# Remodelling a Nanobody Interface: A Case Study in Molecular Recognition

The target is the T9SS C-terminal target domain-containing protein from *Mariniphaga sediminis*, and the binder is a nanobody.

Target sequence: MVFFSSASQKIQMRANDQDGTMAVSLFSPGGQLVRQNTLRSTGRNGLVDIFCTRGLSPGLYLVAIEMEKEIQCSKIVIFK

Starting binder sequence: DVQLVESGGGLVQPGGSLRLSCAASGDIRSLNAMGWYRQAPGKQRELVATINNGGSTNYADSVKGRFTISRDNAKNTVYLQMNSLRPEDTAVYYCNAMRLQDMSRLKRYWGQGTLVTVSS

The predicted pose of the binder on its target:
């Protein structure tokens, strides 16, 4: 599950049952790639920060999370 | 639909430099970003650098300050300038392009890869 935290200005995900390397991408409302990261599971549970949203305009963004051959996309709203 | 052809790989000594090129052809006007990934033997593929439509760049921490991604829009070619190369940079480097369809699906295109070996 992916969501926006306005308090911390972060996009976060809740740890799930999948371990390994994830490629994460953030697309602006206009479709531009504005952030990208590679994350590794550390075995710790709870929330994982995947992007800092400082400097981004408010709006509807797309988060793409890629693991092996699977791509999951989530729409999120960023606000200040 | 989109074809990506890499070049510029080879053998180089530690501390040396190489410049990779990726020529794109086909339906390239709607691509959201292009970039480079690499895969070392026995490891998973990892992000190296990306450049978006607006020219903004993003780098993996392991290459910041040493690698520079750039684009020549007239030639539809993306470059990766690799300086201060280290043995741990040894990998097959893959060009990648991304297309976002309807703000709901991400499609990726990959080149065949070019080998970079950093060794004495």
């Amino acid at each position: 599950m992916v969501f926006f935290s306005s308090a911390s200005q972060k996009i976060q995900m809740r740890a799930n049952d999948q371990d390994g390397t994830m490629a994460v991408s953030l697309f602006s409302p206009g479709g531009q790639l504005v952030r990208q990261n590679t994350l590794r599971s550390t075995g710790r549970n709870g929330l994982v920060d995947i992007f800092c949203t400082r400097g981004l305009s408010p709006g509807l963004y797309l988060v793409a999370i890629e693991m092996e051959k699977e791509i999951q996309c989530s729409k999120i709203v960023i606000f200040k | 639909d989109v074809q990506l052809v890499e070049s510029g790989g080879g053998l180089v000594q530690p501390g040396g430099s190489l410049r990779l090129s990726c020529a794109a052809s086909g339906d390239i006007r709607s691509l959201n970003a292009m970039g480079w990934y690499r895969q070392a033997p026995g490891k998973q593929r990892e992000l190296v650098a990306t450049i978006n439509n607006g020219g903004s760049t993003n780098y993996a921490d392991s290459v910041k300050g040493r690698f520079t991604i750039s684009r020549d829009n007239a030639k539809n070619t993306v470059y990766l300038q690799m300086n201060s190369l280290r043995p741990e940079d040894t990998a097959v480097y893959y060009c990648n392009a991304m297309r976002l369809q309807d703000m709901s699906r991400l499609k990726r295109y990959w080149g065949q890869g070019t080998l970079v070996t950093v060794s004495s």

Structures and effects alike are computed, not measured: every effect reported here rests on an interface score from a structure prediction model. Residues are numbered sequentially along each chain as shown.

## Trial 1: N32T, L100M and S104V

The first trial combined N32T in CDR1 with L100M and S104V in CDR3, and predicted binding was weaker than with the starting design, which stayed the reference. In that design, binder N32 hydrogen-bonded through its side chain to the backbone of target G31. L100 lay against target F27 and L62, while S104 only grazed L62 and C73. The model did not settle on a placement for the triple variant, so its new contacts are unknown. Threonine is smaller than asparagine and lacks its amide, so the bond to G31 may have suffered, but the trial cannot separate the three swaps.

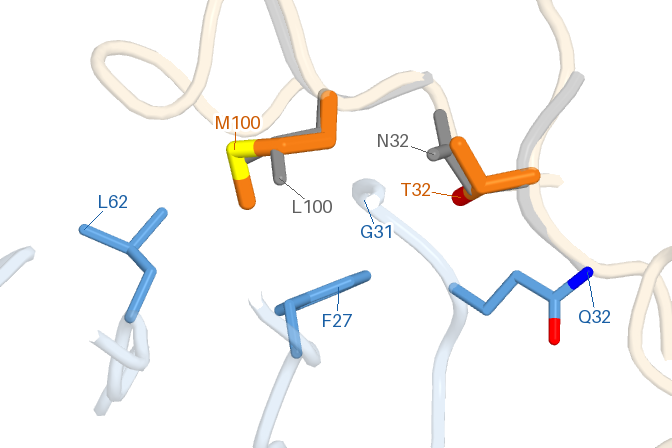
Close-up of L100M and N32T, with the old side chains in gray, the new ones in orange and target residues F27, G31, Q32 and L62 in blue. In every panel, a dashed line is a polar contact in that particular model; a bond that most other predictions lack is treated as absent in the text.

## Trial 2: G54N

This trial made one swap in CDR2, G54N, and computed binding went up; the variant became the reference. G54 had only brushed target Q32. N54 lay against Q32 and also formed a hydrogen bond to it through the binder's own backbone. Nearby, N52 gained contact with Q32 and L100 gained contact with G31, while T50 lost its hydrogen bond to Q36. A likely reason is that asparagine offers a polar side chain to a polar target residue, where glycine has none to offer.

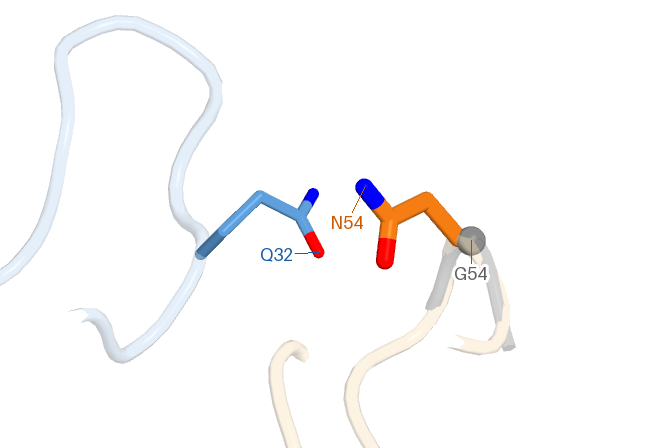
Close-up of G54N beside target residue Q32, with the old binder laid onto the new pose.

## Trial 3: N52D and L106I

N52D in CDR2 was paired with L106I in CDR3, and the pair fell far behind in the prediction, leaving the reference unchanged. There, N52 lay against target Q32 and L33 and hydrogen-bonded through its side chain to the backbone of L33. L106 sat in a greasy patch made by F27, A64 and I71. No reliable placement emerged for the variant. Aspartate is close to asparagine in size but brings a negative charge, which may be unwelcome beside L33; isoleucine's share in the loss cannot be judged.

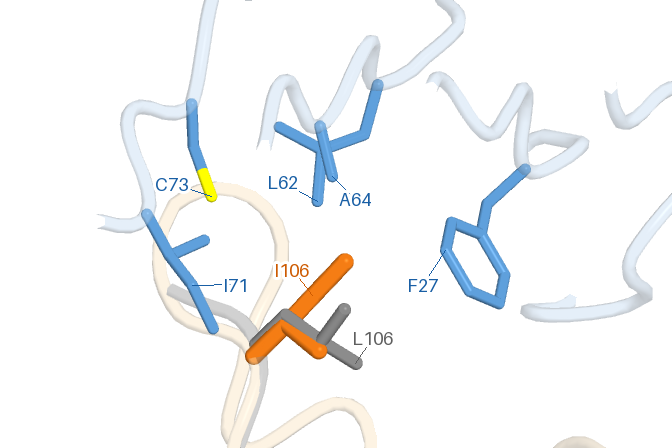
Close-up of L106I with target residues F27, L62, A64, I71 and C73.

## Trial 4: N53F and L100P

Here N53F in CDR2 joined L100P in CDR3, and predicted affinity fell sharply. The reference was kept. Its N53 made only slight contact with target Q32, whereas its L100 rested against F27 and G31. The variant's position on the target was left uncertain, so neither replacement's contacts can be read. Phenylalanine puts a large, nonpolar ring near polar Q32, a plausible mismatch, though the loss could equally have come from replacing L100.

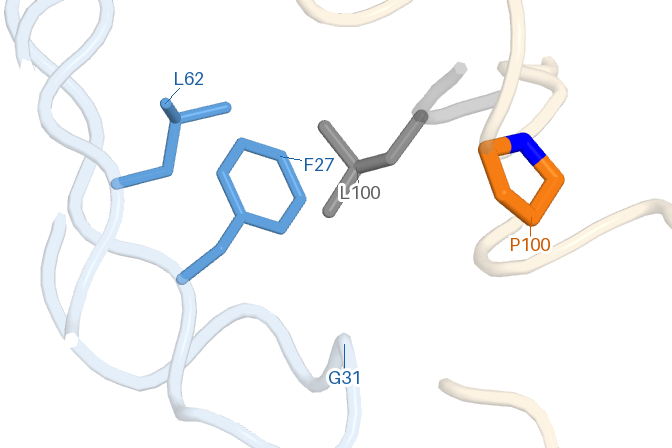
Close-up of L100P with target residues F27, G31 and L62, the variant laid onto the earlier design's pose.

## Trial 5: N52K

N52K was tested alone, and it was predicted to diminish binding by a large margin; the reference did not change. K52 kept the side-chain hydrogen bond to the backbone of target L33 and still lay against L33, but it lost N52's contact with Q32. Other contacts shifted too. N54 no longer rested on Q32, L106 left I71, and T50 exchanged its contact with L33 for contact and a hydrogen bond with Q36. Q44 also came to lie against R40. The longer, charged lysine probably fits less well than compact, neutral asparagine, since keeping the hydrogen bond was not enough.

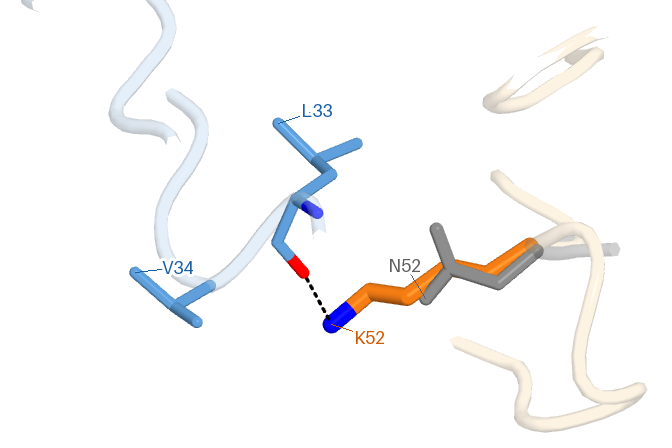
Close-up of N52K with target residues L33 and V34, the old binder laid onto the new pose.

## Trial 6: N52H, S56G and L100I

This trial joined N52H and S56G in CDR2 to L100I in CDR3, and the combination came out far behind the reference, which was retained. In the reference, N52 held Q32 and the backbone of L33, S56 merely grazed Q32, and L100 lay against F27 and G31. The model gave no dependable arrangement for the replacements. Histidine is bulkier than asparagine and may have disturbed the contacts at Q32 and L33, but the three effects remain entangled.

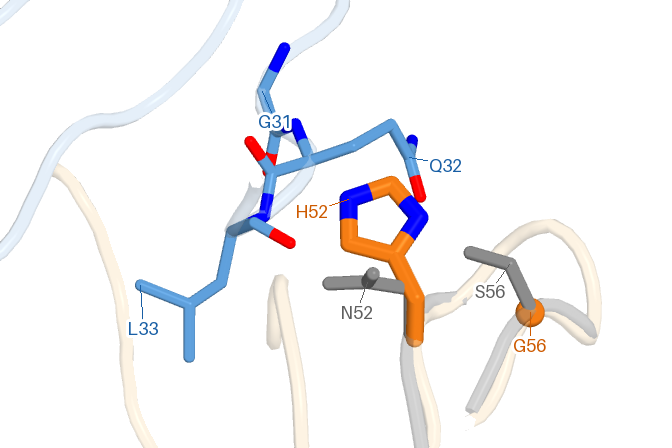
Close-up of N52H and S56G with target residues G31, Q32 and L33, the variant laid onto the earlier design's pose.

## Trial 7: N32G

With N32G as the only swap, computed binding went down, and the reference stood. N32 had hydrogen-bonded through its side chain to the backbone of target G31. G32 made no steady contact with the target. Y37 gained a hydrogen bond to Q36, which evidently did not make up for the change. The simplest inference is that glycine, with no side chain, could not replace the polar contact that asparagine supplied.

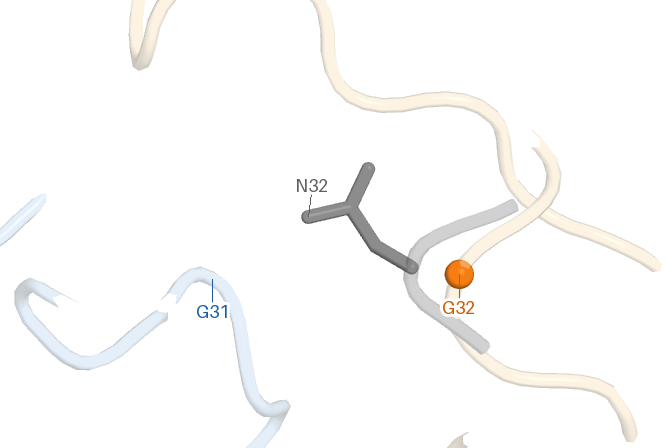
Close-up of N32G beside target residue G31.

## Trial 8: N54G, G55D and D102N

N54G and G55D in CDR2 came together with D102N in CDR3, and predicted binding was weaker, so the reference was kept. G54 only skimmed target Q32, losing both the contact and the backbone hydrogen bond seen with N54. Position 55 had no steady contact before or after, and D102's faint touch on K75 disappeared with N102. N52 also lost its contacts with Q32 and L33, while A33 gained contact with L33 and Y37 a hydrogen bond to Q36. The missing polar side chain at position 54 may explain part of the loss, although the other swaps could have contributed.

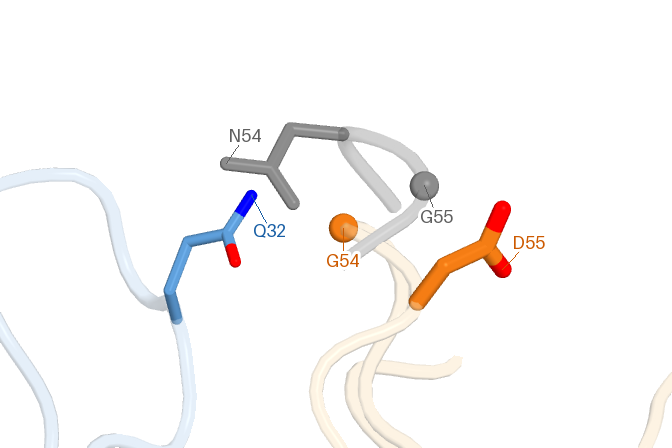
Close-up of N54G and G55D beside target residue Q32.

## Trial 9: N52G

N52G, made alone, came out behind in the prediction and was not carried forward. G52 had no steady contact with the target, so N52's hold on Q32 and L33 vanished along with its hydrogen bond to the L33 backbone. Neighbors partly rearranged: N32 moved against F27, A33 against L33, and T50 gave up L33 for a hydrogen bond to Q36. Removing the side chain removed both its polar and its packing contributions, which probably accounts for the drop.

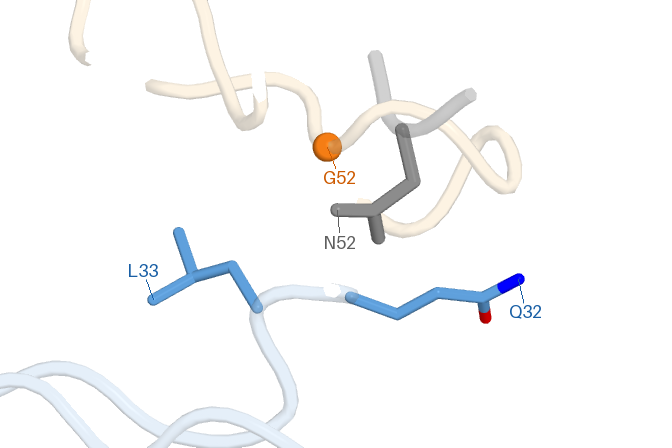
Close-up of N52G with target residues Q32 and L33.

## Trial 10: N54D, M98F and L100Y

N54D in CDR2 was combined with M98F and L100Y in CDR3, and predicted affinity dropped by a wide margin. The reference remained in place. D54 still lay against target Q32 but lost the backbone hydrogen bond. F98 settled against F27, where M98 had only grazed F27 and L33, and Y100 kept G31 but lost F27. Elsewhere, L106 lost I71, while M103 gained L60 and Y37 a hydrogen bond to Q36. The bulk of two new aromatic rings may have crowded this area, but no single swap can be held responsible.

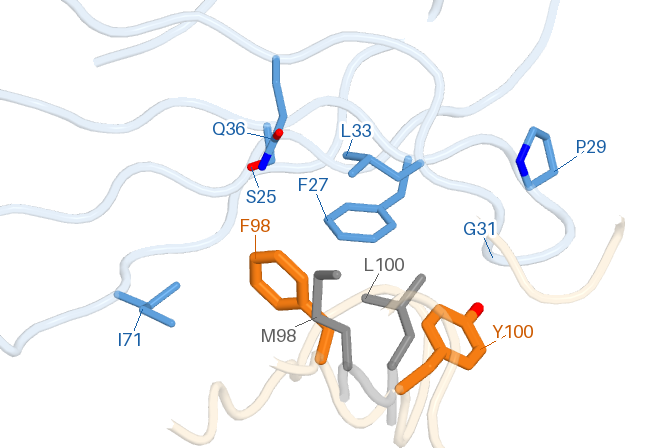
Close-up of L100Y and M98F with target residues S25, F27, P29, G31, L33, Q36 and I71.

## Trial 11: N52Y and N54K

Two CDR2 swaps, N52Y and N54K, were made together, and the variant was predicted to bind far more weakly. It did not displace the reference, in which N52 met target Q32 and L33 and N54 lay against Q32 with its backbone hydrogen bond. The predicted placement was too uncertain to show what Y52 or K54 touched. Both replacements are much larger than asparagine, so crowding around Q32 is a reasonable suspicion, but not one the contacts can confirm.

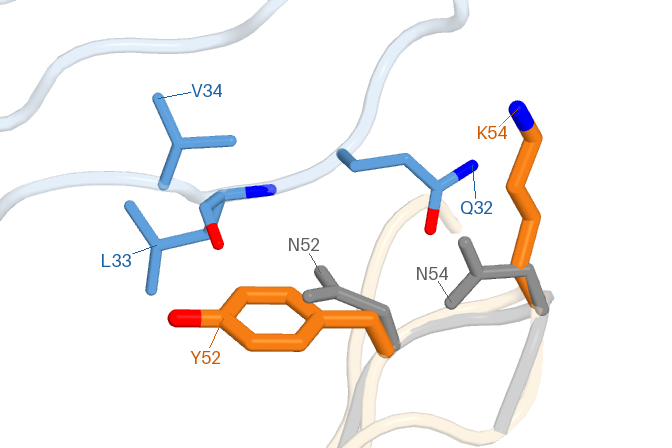
Close-up of N52Y and N54K with target residues Q32, L33 and V34, the variant laid onto the earlier design's pose.

## Trial 12: M98H and S104K

M98H and S104K, both in CDR3, were tried together, and computed binding went down, leaving the reference as it was. H98 rested against target F27, replacing M98's light touch on F27 and L33. S104 had skimmed L62, C73 and K75; K104 still skimmed L62 and C73 but no longer touched K75. Like charges on K104 and target K75 may have kept the two apart, though the part played by H98 is unresolved.

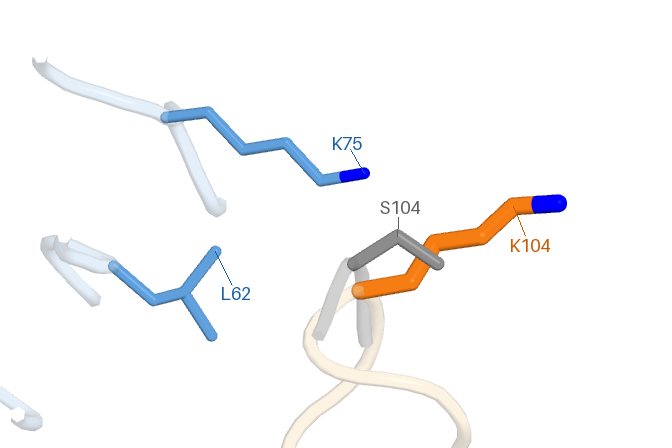
Close-up of S104K with target residues L62 and K75.

## Trial 13: N54Q, S104Y and L106V

N54Q in CDR2 accompanied S104Y and L106V in CDR3, and the trio finished far behind in the prediction. The reference was again retained. Its N54 engaged Q32, its S104 lightly touched L62, C73 and K75, and its L106 lay against F27, A64 and I71. The variant's pose could not be trusted, so its contacts are unknown. Valine is smaller than leucine and might fill the greasy patch less completely, but glutamine or tyrosine could have done as much harm.

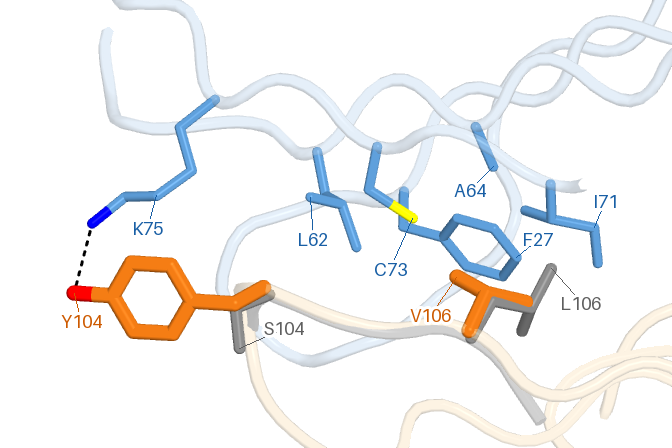
Close-up of L106V and S104Y with target residues F27, L62, A64, I71, C73 and K75.

## Trial 14: M103I

M103I stood alone, and predicted binding was weaker; the reference was unchanged. M103 had rested against target L62, whereas I103 lay against K75. L100 lost its contact with G31, while Y37 gained a hydrogen bond to Q36 and M98 moved against F27. Exchanging a nonpolar neighbor for a charged one is probably a poorer match for a greasy side chain, and it may explain the decline.

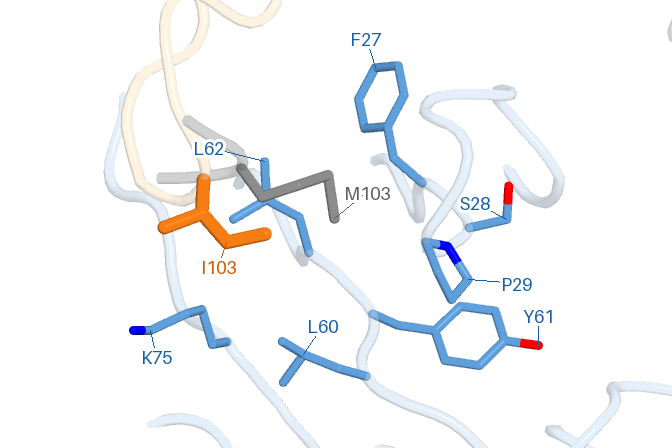
Close-up of M103I with target residues F27, S28, P29, L60, Y61, L62 and K75.

## Trial 15: L31F, N58M and D102N

L31F in CDR1, N58M in CDR2 and D102N in CDR3 were introduced together, and the variant came out ahead in the prediction, becoming the reference. Position 31 had no steady target contact before or after, and N102 grazed K75 much as D102 had. The visible change was at position 58: N58 had made no steady contact, while M58 lay against L33 and R35. Methionine's longer, less polar side chain plausibly suits L33, but the gain belongs to the trio, since no swap was tested separately.

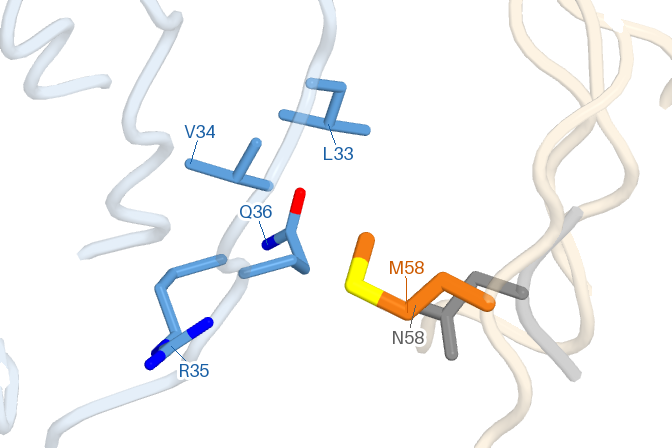
Close-up of N58M with target residues L33, V34, R35 and Q36.

## Trial 16: M98L and M103L

M98L and M103L changed two CDR3 methionines at once, and predicted affinity fell heavily, so the reference stayed. M98 had lain against target L33, but L98 only brushed F27 and L33. L103 moved from L62 to K75. Q44 lost T21, L100 traded G31 for L62, and L106 traded A64 for E66, while N53 gained a hydrogen bond to Q32. Leucine is greasy too, so polarity alone does not explain the loss; its different size and shape may have spoiled the fit.

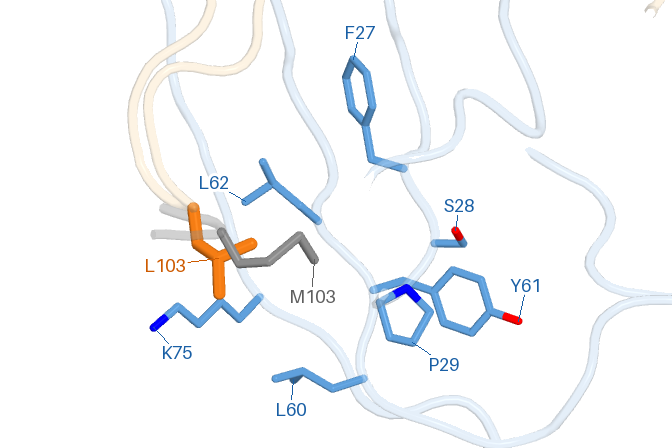
Close-up of M103L with target residues F27, S28, P29, L60, Y61, L62 and K75.

## Trial 17: L100T and Q101P

The neighboring CDR3 swaps L100T and Q101P were made together, and they were predicted to boost binding; the variant became the reference. T100 kept contact with target F27 and exchanged G31 for L62. Position 101 had no steady contact in either version. M103 also gained F27, and L106 gained E66. The smaller threonine may have let its neighbors settle closer, but the contacts do not show how much either swap contributed.

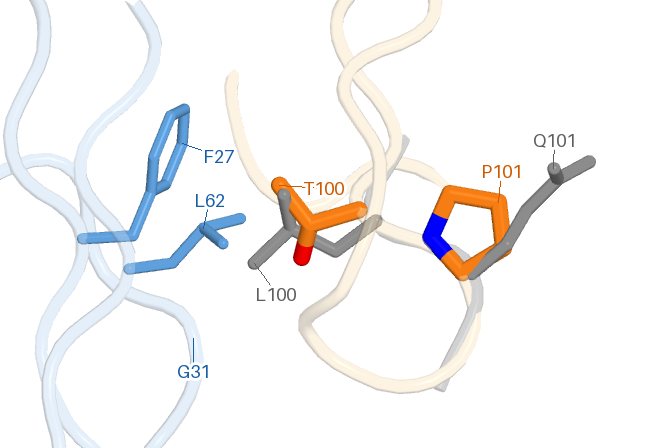
Close-up of L100T and Q101P with target residues F27, G31 and L62.

## Trial 18: N52D, N53Y and T100S

N52D and N53Y in CDR2 were joined by T100S in CDR3, and computed binding went down steeply. The reference was kept, with N52 on Q32 and L33, N53 barely reaching Q32, and T100 against F27 and L62. The model offered no firm placement for the new side chains. A negative charge at position 52 and a bulky ring at position 53 are both plausible burdens, but they cannot be separated from each other or from the loss of threonine's methyl group.

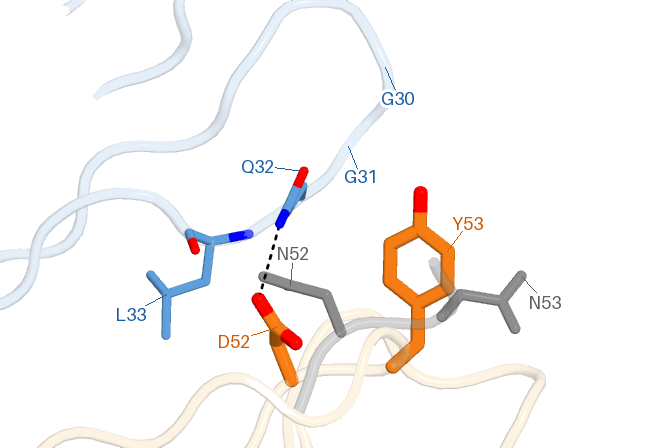
Close-up of N52D and N53Y with target residues G30, G31, Q32 and L33.

## Trial 19: N52S and S104Y

N52S in CDR2 was paired with S104Y in CDR3, and the variant was predicted to bind much less well, so the reference held. S52 preserved the side-chain hydrogen bond to the backbone of target L33 but no longer lay against Q32 or L33. Y104 rested against K75, where S104 had only grazed L62, C73 and K75. N32 gained F27, A33 gained L33, and N54 added a backbone hydrogen bond to Q32, while M98 lost L33. Serine is probably too small to fill asparagine's place, though Y104 may share the blame.

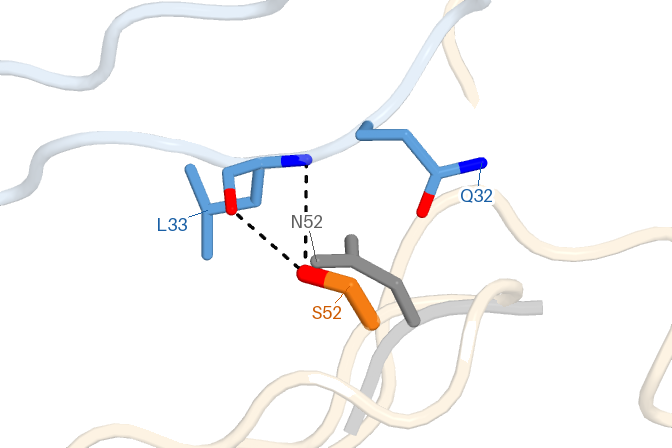
Close-up of N52S with target residues Q32 and L33.

## The best design

The best design overall was the variant from trial 17, which carried G54N, L31F, N58M, D102N, L100T and Q101P. Its predicted binding was far stronger than that of the starting design, and its modelled interface was confident.

Best binder sequence: DVQLVESGGGLVQPGGSLRLSCAASGDIRSFNAMGWYRQAPGKQRELVATINNNGSTMYADSVKGRFTISRDNAKNTVYLQMNSLRPEDTAVYYCNAMRTPNMSRLKRYWGQGTLVTVSS

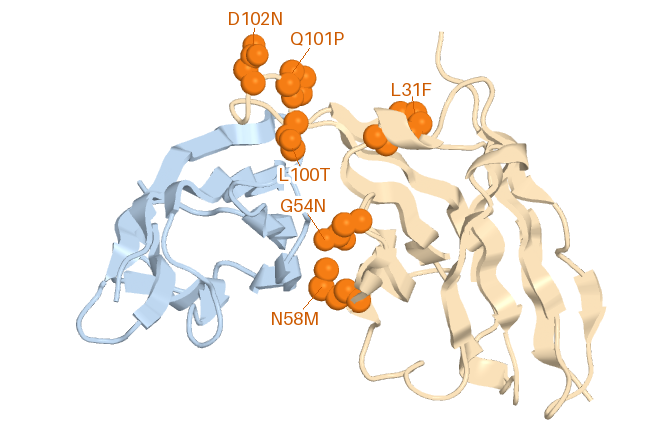
The whole final complex, with the target in pale blue, the binder in pale orange and the side chains that differ from the start shown as orange spheres.

## What this target wants from a binder

The predictions favor a polar CDR1 and CDR2 surface over the target's G31–L33 loop. Position 52 is the clearest case. Asparagine touched Q32 and L33 while bonding to the L33 backbone, and every replacement tried there lost. Glycine and lysine did so alone; aspartate, histidine, tyrosine and serine did so in company. Keeping the hydrogen bond did not rescue lysine or serine, so the side chain's compact fit appears to matter as well. Position 32 also favors asparagine: glycine alone was worse, and threonine lost within a group.

At position 54, asparagine beat glycine in a direct test. Aspartate, lysine and glutamine appeared only in losing combinations, so the case against them is weaker. At position 58, methionine against L33 and R35 is promising but unproven, because it arrived with other swaps. Large aromatic rings at position 53 are best avoided, with the same reservation.

CDR3 should present mostly nonpolar side chains to F27, L62 and A64. Methionine is favored at position 103, where isoleucine alone was worse and leucine lost alongside M98L; both shifted toward K75. Methionine at 98 and leucine at 106 also outlasted their replacements, though only in combined trials. Threonine at 100 succeeded together with P101, so its own value is uncertain. At position 104, valine, lysine and tyrosine all lost in combinations, which makes serine the cautious choice and a positive charge near K75 a doubtful one.

Finally, R108 formed a salt bridge with target E66 in both the starting and best designs. No trial changed it, so its importance is inferred from opposite charges, but keeping it is sensible. The framework contacts of Y37, Q44 and L47 with the target were likewise never tested by replacement.